# A nanobody against an apolipoprotein A1/A4/E domain protein

## The starting design and how it sits

The starting design is a 122-residue nanobody, and its target is an apolipoprotein A1/A4/E domain protein from Rhodobacterales.

Target sequence: MTTFSEFVQKAKDDYTRVEDELKSFEQKVKDAGDATDKWTQEQVTKLQSDLQEAKDKVTDLADRIQKEGEDAVTDAHDQAKNHWEALHAAVAAYRDHLDKSVA

Starting nanobody: QVQLVESGGGSVQAGGSLRLSCAASGSLSSGYIMGWYRQAPGKQRELVAAITSGGTPFYADFVKGRFTISRDNAKNTVYLQMNSLKPEDTAVYYCKAWTPSIFYDSDDYDYWGQGTQVTVSS

This is the structural model for those sequences.
């Protein structure tokens, strides 16, 4: 059975991509300085915190699979998936916002 | 195969309200995010609001509490209640259903509706 292991691996690969994109967003905001509003400046930090929460949930899922088996982790898997969905929606909205504000 | 059908667009005066609906026909897998994008003439398409399969909403900053997204999973339908409309909200509104890439399998794709026009007069 590799399905949960496949989910964990894909999430870890996607985290790196999202993390690099958020660092790029942060740099664009720093370069624009006072040309960006307060929400734009604060939102990139919030997204970075949301990404860290997503990483923590997947780490917890991986640990629980190892310790408790796959049958015990359905709720943790659902929570990690829902959090990742919310993060993806938020990142897409912020990308669109930045493209209009500083691109 | 999924088709998204929007309804509820139209013309209103500034300060007015509209409610958009988007019904998915066919089988929509669990895990799809549903949401609304908009595109004004000469501008890029932008996300307005999204809602996860678990019911967690997200809103773009320009919404500022004026819009509410909801979904009825039994009807495979997402709604956007738009209040306190402004002329700058004038755009074609598109329904979208999608999943993050880590949940894709070979049969899952992004789906778009054809769009519904919203016009807000000053």

All structures and binding outcomes here are computed, and none has been measured. Nanobody residues are numbered sequentially along the chain, without an antibody numbering scheme.

The nanobody lies along a helical surface. In CDR1, Ile33 packs against target Glu85. In CDR2, Thr52 and Thr56 hydrogen-bond to target Asn82, Ser53 hydrogen-bonds to Glu85, and Phe58 covers a patch of alanines. CDR3 reaches the target's Trp84 and His88, along with helical residues near its N-terminus. The framework takes part too: Glu46 forms a salt bridge with target Lys100, Leu47 meets Ala93 and Asp96, and Asp61 meets Trp39.

Each round edits the nanobody and compares the result with the baseline, the best design so far.

## Round 1: Gly31 to Pro

Changing Gly31 to Pro in CDR1 reduces predicted binding. The glycine only grazes target Lys81 and Glu85, and the proline variant has no reliable pose. Proline restricts the backbone and removes its amide hydrogen, which may not suit this loop. The starting design remains the baseline.

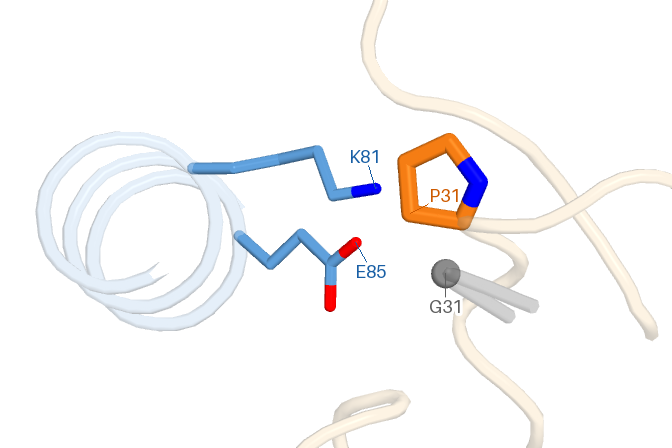
Gly31 to Pro near target Lys81 and Glu85, with the old side chain gray, the new one orange and target residues blue. Here and below, any dashes link polar atoms that lie close in one sampled model; only those that persist from model to model count as bonds in the text.

## Round 2: Thr52 to Ser

Predicted affinity falls with Thr52 to Ser in CDR2, and the edit is dropped. Threonine hydrogen-bonds to target Asn82 while packing against Glu85 and Ala86. Serine keeps the hydroxyl, yet the complex cannot be placed with confidence, suggesting that the methyl group helps with packing or orientation.

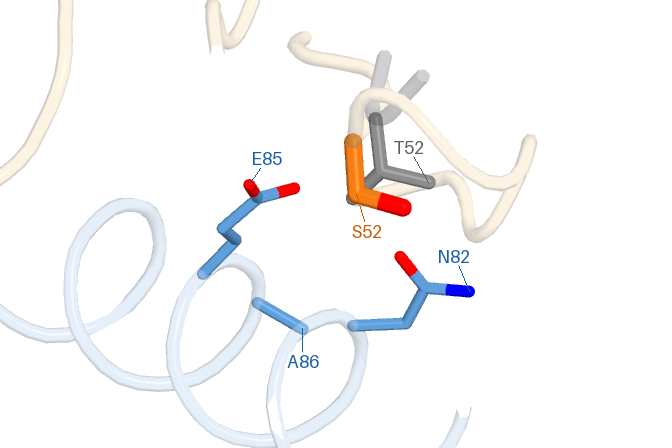
Thr52 to Ser beside target Asn82, Glu85 and Ala86.

## Round 3: Ser53 to Phe

Ser53 to Phe, also in CDR2, is expected to hurt. Serine holds target Glu85 through backbone and side-chain hydrogen bonds. Phenylalanine has no hydroxyl and adds bulk beside a carboxylate, a plausible reason why no dependable pose emerges. Ser53 stays.

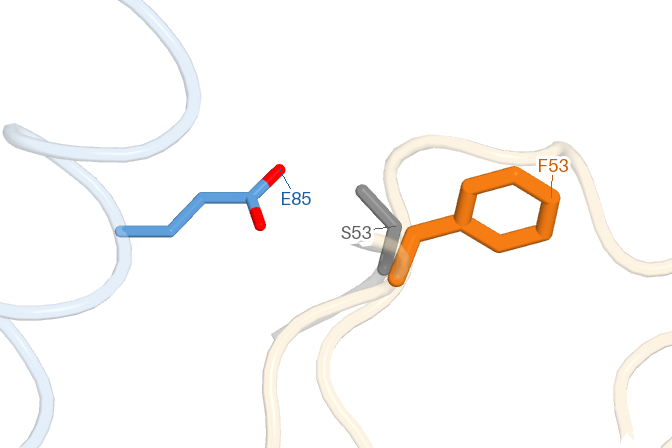
Ser53 to Phe, laid onto the earlier pose beside target Glu85.

## Round 4: Ser101 to His

With Ser101 to His in CDR3, predicted binding is essentially unchanged. The serine hydrogen-bonds to target Arg17, whereas histidine makes no lasting contact, so that bond appears to contribute little. The baseline keeps serine.

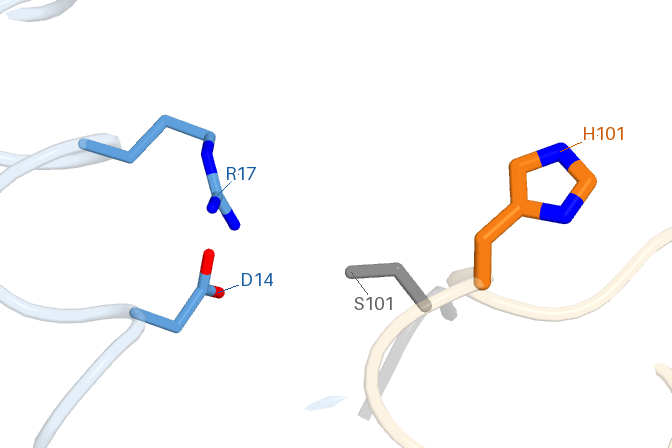
Ser101 to His near target Asp14 and Arg17.

## Round 5: Ile33 to Arg

Ile33 to Arg in CDR1 lowers predicted affinity and is discarded. Isoleucine packs against target Glu85, while the arginine variant has no trustworthy placement. A positive charge might seem a natural partner for glutamate, but this spot may favor compact nonpolar contact with the side chain's carbon atoms.

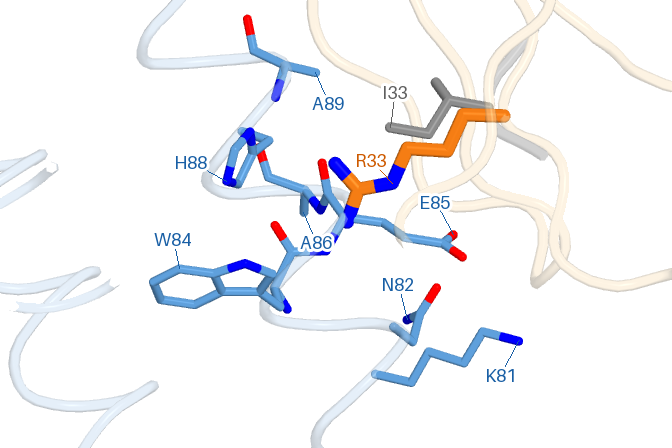
Ile33 to Arg, overlaid on the earlier pose among target residues including Trp84, Glu85 and His88.

## Round 6: Thr52 to Asp

Predicted binding is reduced by Thr52 to Asp. Threonine's contacts with target Asn82, Glu85 and Ala86 give way to an uncertain pose. Aspartate lacks the methyl group and would bring negative charge close to Glu85, and either could be costly. Threonine is retained.

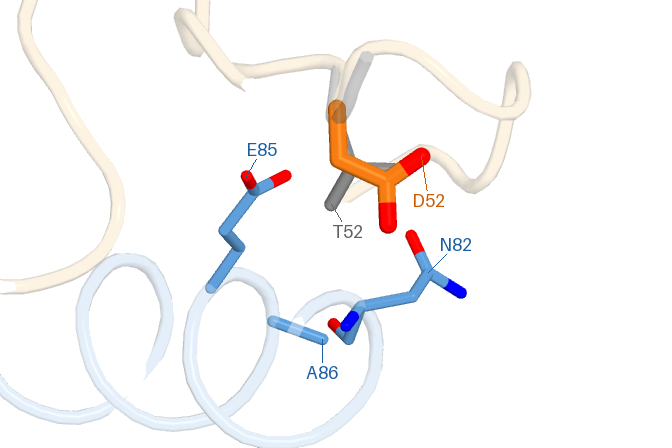
Thr52 to Asp, laid onto the earlier pose with target Asn82, Glu85 and Ala86.

## Round 7: Gly31 to Ser, Ser53 to Phe and Ile102 to Leu

Together, Gly31 to Ser, Ser53 to Phe and Ile102 to Leu are expected to hurt, and none is kept. In the baseline, CDR3's Ile102 rests against target Ala11, Asp14 and Trp84; the variant yields no reliable contacts to compare. Phe53 was unfavorable alone and could account for the result, leaving the other edits unjudged.

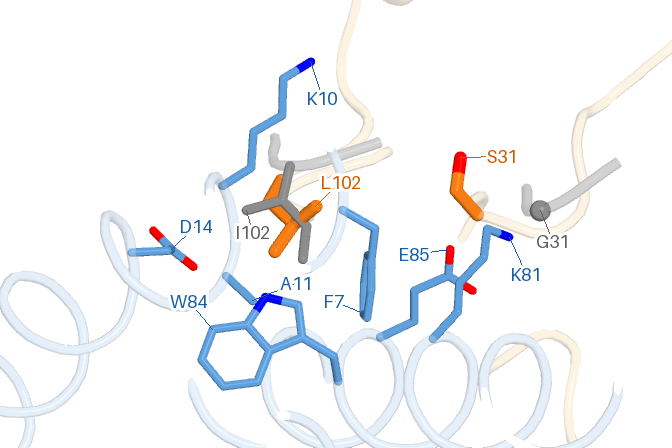
Ile102 to Leu and Gly31 to Ser, with target residues including Ala11, Asp14, Lys81 and Trp84.

## Round 8: Thr52 to Ala

Thr52 to Ala reduces predicted binding, so the baseline stands. Alanine cannot make the side-chain hydrogen bond to target Asn82 and offers less surface to Glu85 and Ala86, and the pose is uncertain. Taken with serine and aspartate, this suggests that the site needs threonine's hydroxyl and branched shape together.

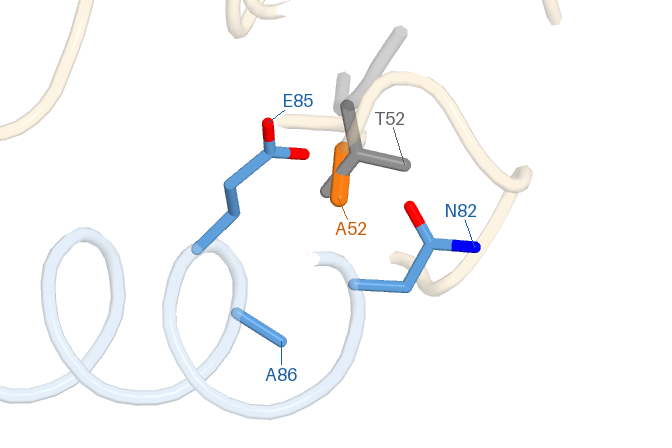
Thr52 to Ala next to target Asn82, Glu85 and Ala86.

## Round 9: Phe58 to Val

Predicted affinity rises sharply with Phe58 to Val in CDR2. Phenylalanine covers target Ala89, Ala90 and Ala93, while valine sits against Ala86, Ala89 and Ala90. Alanines make a shallow nonpolar surface on a helix, and a short branched side chain probably lets the nanobody settle closer than a ring does. This variant becomes the baseline.

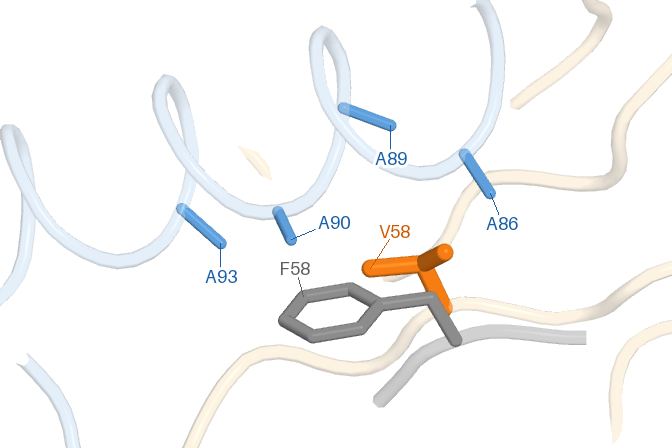
Phe58 to Val over target Ala86, Ala89, Ala90 and Ala93.

## Round 10: Gly31 to Asp

Gly31 to Asp leaves predicted binding about where it was. Where glycine barely reached the target, aspartate packs against Lys81 and forms a backbone hydrogen bond with it. An added contact need not bring a net gain, and the baseline keeps glycine.

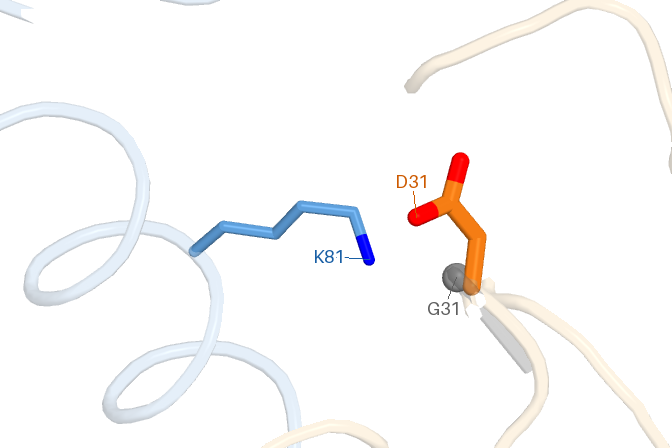
Gly31 to Asp beside target Lys81.

## Round 11: Val58 to Phe, Tyr59 to Asn and Pro100 to Ala

Combining Val58 to Phe, Tyr59 to Asn and Pro100 to Ala greatly reduces predicted binding. In the baseline, Val58 fits the alanine patch, neighboring Tyr59 brushes target Ala93, and CDR3's Pro100 leans on Glu85 and His88. The variant has no credible pose. Undoing round 9 likely contributes, but the other edits' shares are unknown, and all three are dropped.

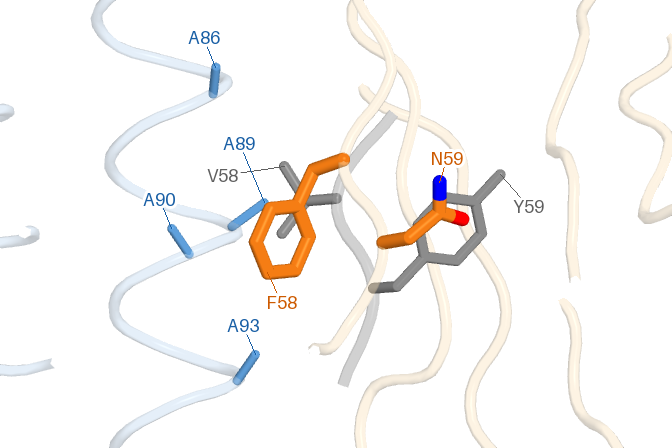
Val58 to Phe and Tyr59 to Asn by target Ala86, Ala89, Ala90 and Ala93.

## Round 12: Phe103 to Val

Predicted affinity holds roughly level with Phe103 to Val in CDR3. The ring packs against target Phe7, Lys81, Trp84 and Glu85, while valine keeps no consistent contact. The contacts do not explain why this costs so little. Phe103 stays in the baseline.

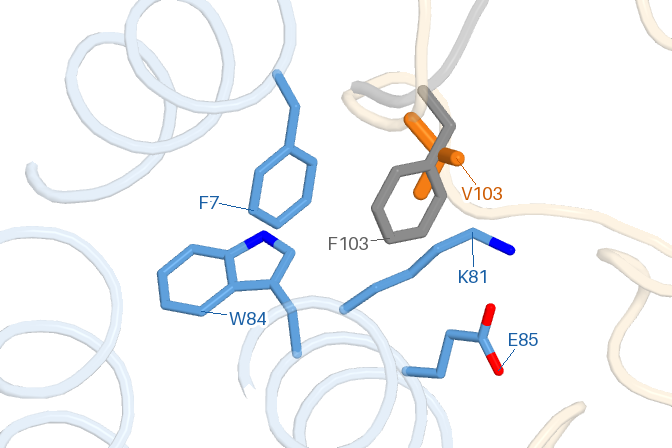
Phe103 to Val with target Phe7, Lys81, Trp84 and Glu85.

## Round 13: Ser29 to Phe, Gly31 to Asp and Ile33 to Leu

The CDR1 edits Ser29 to Phe, Gly31 to Asp and Ile33 to Leu together improve predicted binding, and all enter the baseline. Position 29 has no stable target contact before or after. Asp31 makes a backbone hydrogen bond with target Lys81, and Leu33 packs against Glu85 as isoleucine did.

Elsewhere, Leu47 gains contact with target Ala89 and Ser53 hydrogen-bonds to Lys81, while Pro100 leaves His88 and Ile102 leaves Asp14. Asp31 alone was neutral, so the gain probably involves the other edits, which this round cannot separate.

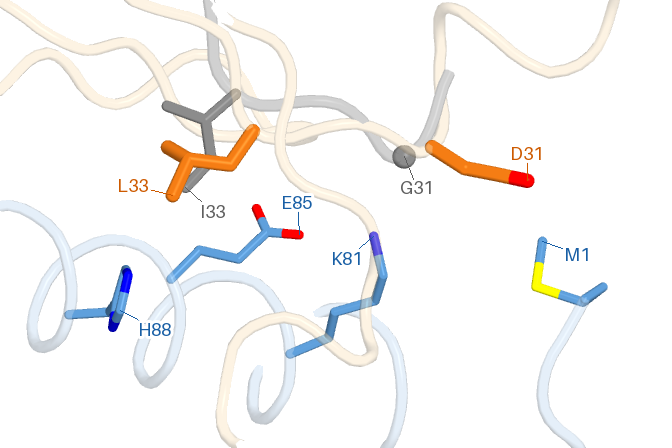
Gly31 to Asp and Ile33 to Leu, with target Met1, Lys81, Glu85 and His88.

## Round 14: Val58 to Thr

Val58 to Thr causes a steep fall in predicted affinity and is not kept. Threonine still touches target Ala89 and Ala90 but loses Ala86. Leu33 also comes away from Glu85, and Leu47 from Ala89. In CDR3, Ile102 gains contact with Asp14 and Phe103 with Glu85, but Asp105 approaches the like-charged target Glu6.

Threonine is nearly valine's shape, with a hydroxyl replacing a methyl. The likely problem is that alanine side chains offer this polar group no partner.

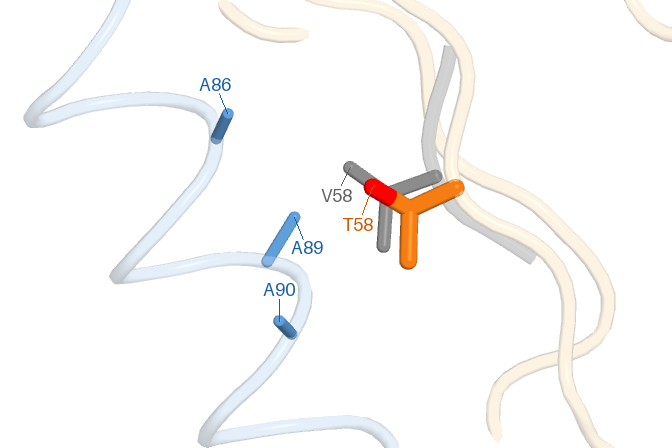
Val58 to Thr against target Ala86, Ala89 and Ala90.

## Round 15: Asp31 to Ser, Thr56 to Ala and Phe103 to Arg

Asp31 to Ser, Thr56 to Ala and Phe103 to Arg are expected to hurt badly as a set. In the baseline, Asp31 bonds to target Lys81, CDR2's Thr56 bonds to Asn82, and Phe103 now lies against Asp14 and Trp84. The variant cannot be placed reliably. Losing the Thr56 hydroxyl or putting a charge at 103 could matter, but neither is isolated. The baseline stands.

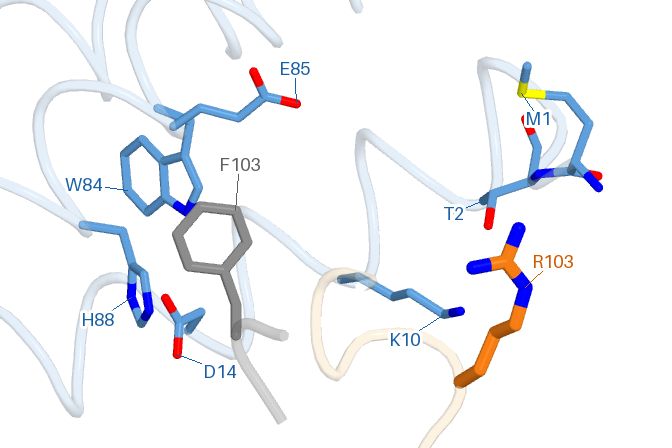
Phe103 to Arg, overlaid on the earlier pose with target residues including Lys10, Asp14 and Trp84.

## Round 16: Ser101 to Asp

Predicted binding is improved by Ser101 to Asp, which is carried forward. By now the serine only skims target Thr2 and Lys10, and aspartate does the same. The new contact is between the nanobody's Tyr104 and target Arg17. Aspartate may adjust the loop or complement nearby positive charge in a way histidine did not, though its direct contacts do not explain the gain.

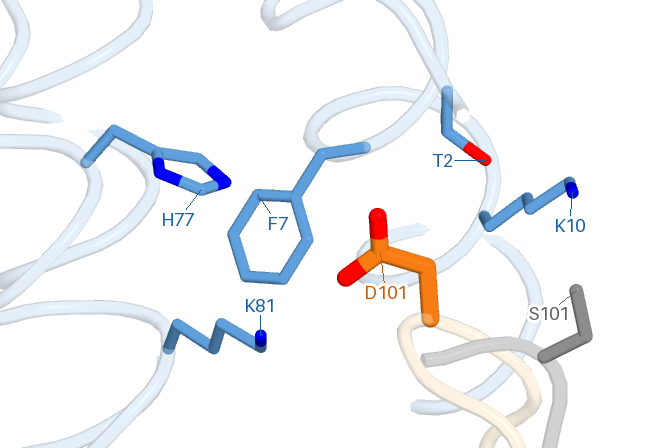
Ser101 to Asp with target Thr2, Phe7, Lys10, His77 and Lys81.

## Round 17: Leu33 to Ile

Predicted affinity falls with Leu33 to Ile, so leucine stays. Both isomers pack against target Glu85, but with isoleucine Leu47 loses target Ala89, Phe103 loses Lys10, and Tyr104 loses Arg17. Branching nearer the backbone may alter how the whole nanobody sits. This isolated reversal supports a role for Leu33 in the gain of round 13.

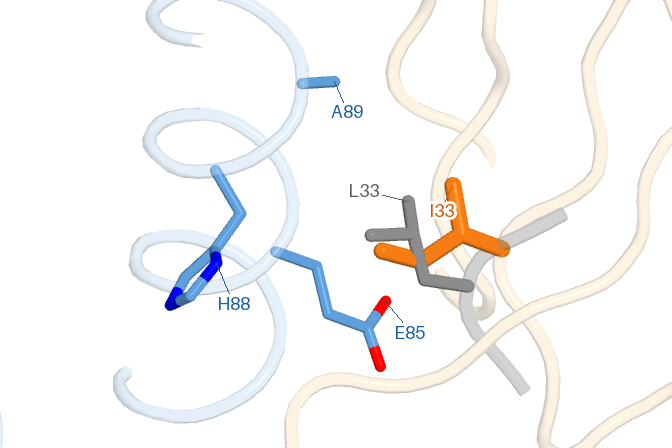
Leu33 to Ile near target Glu85, His88 and Ala89.

## The resulting design

The best design comes from round 16 and carries Ser29 to Phe, Gly31 to Asp, Ile33 to Leu, Phe58 to Val and Ser101 to Asp. Its modelled interface is confident, and its predicted binding is greatly improved over the start.

Final nanobody: QVQLVESGGGSVQAGGSLRLSCAASGSLFSDYLMGWYRQAPGKQRELVAAITSGGTPVYADFVKGRFTISRDNAKNTVYLQMNSLKPEDTAVYYCKAWTPDIFYDSDDYDYWGQGTQVTVSS

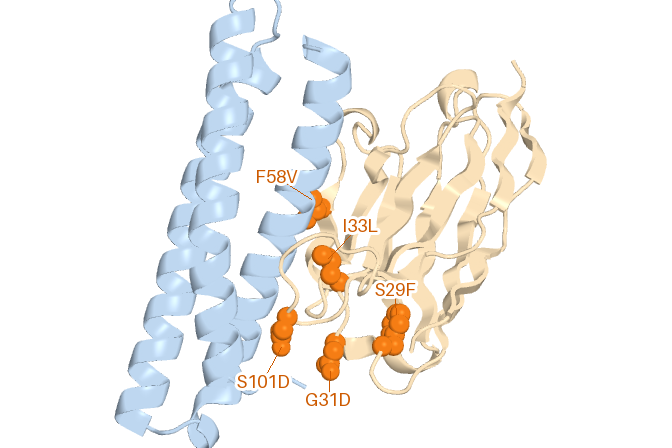
The final complex, with the target pale blue, the nanobody pale orange and side chains that differ from the start as orange spheres.

## What this target wants from a binder

The predictions favor a close fit along the target helix from Lys81 to Lys100. Its Ala86, Ala89 and Ala90 patch prefers a small nonpolar side chain at nanobody position 58, where valine far outperforms both phenylalanine and threonine. Against target Glu85, leucine is the preferred residue at 33.

Around target Asn82 and Glu85, the predictions favor small hydrogen-bonding side chains: threonine at 52 and serine at 53. Thr56 also bonds to Asn82, though it was never edited alone. The framework's Glu46 salt bridge to target Lys100 and Leu47's contacts with Ala89, Ala92, Ala93 and Asp96 extend the modelled interface, as does CDR3's Trp98 against His88, but these positions are untested.

In CDR3, aspartate is favored at 101 despite little direct contact. Phe103 covers target Trp84 and its neighbors, yet valine did about as well in an earlier baseline.

The predictions argue against proline at 31, arginine or isoleucine at 33, serine, alanine or aspartate at 52, phenylalanine at 53, and a large ring or a hydroxyl at 58.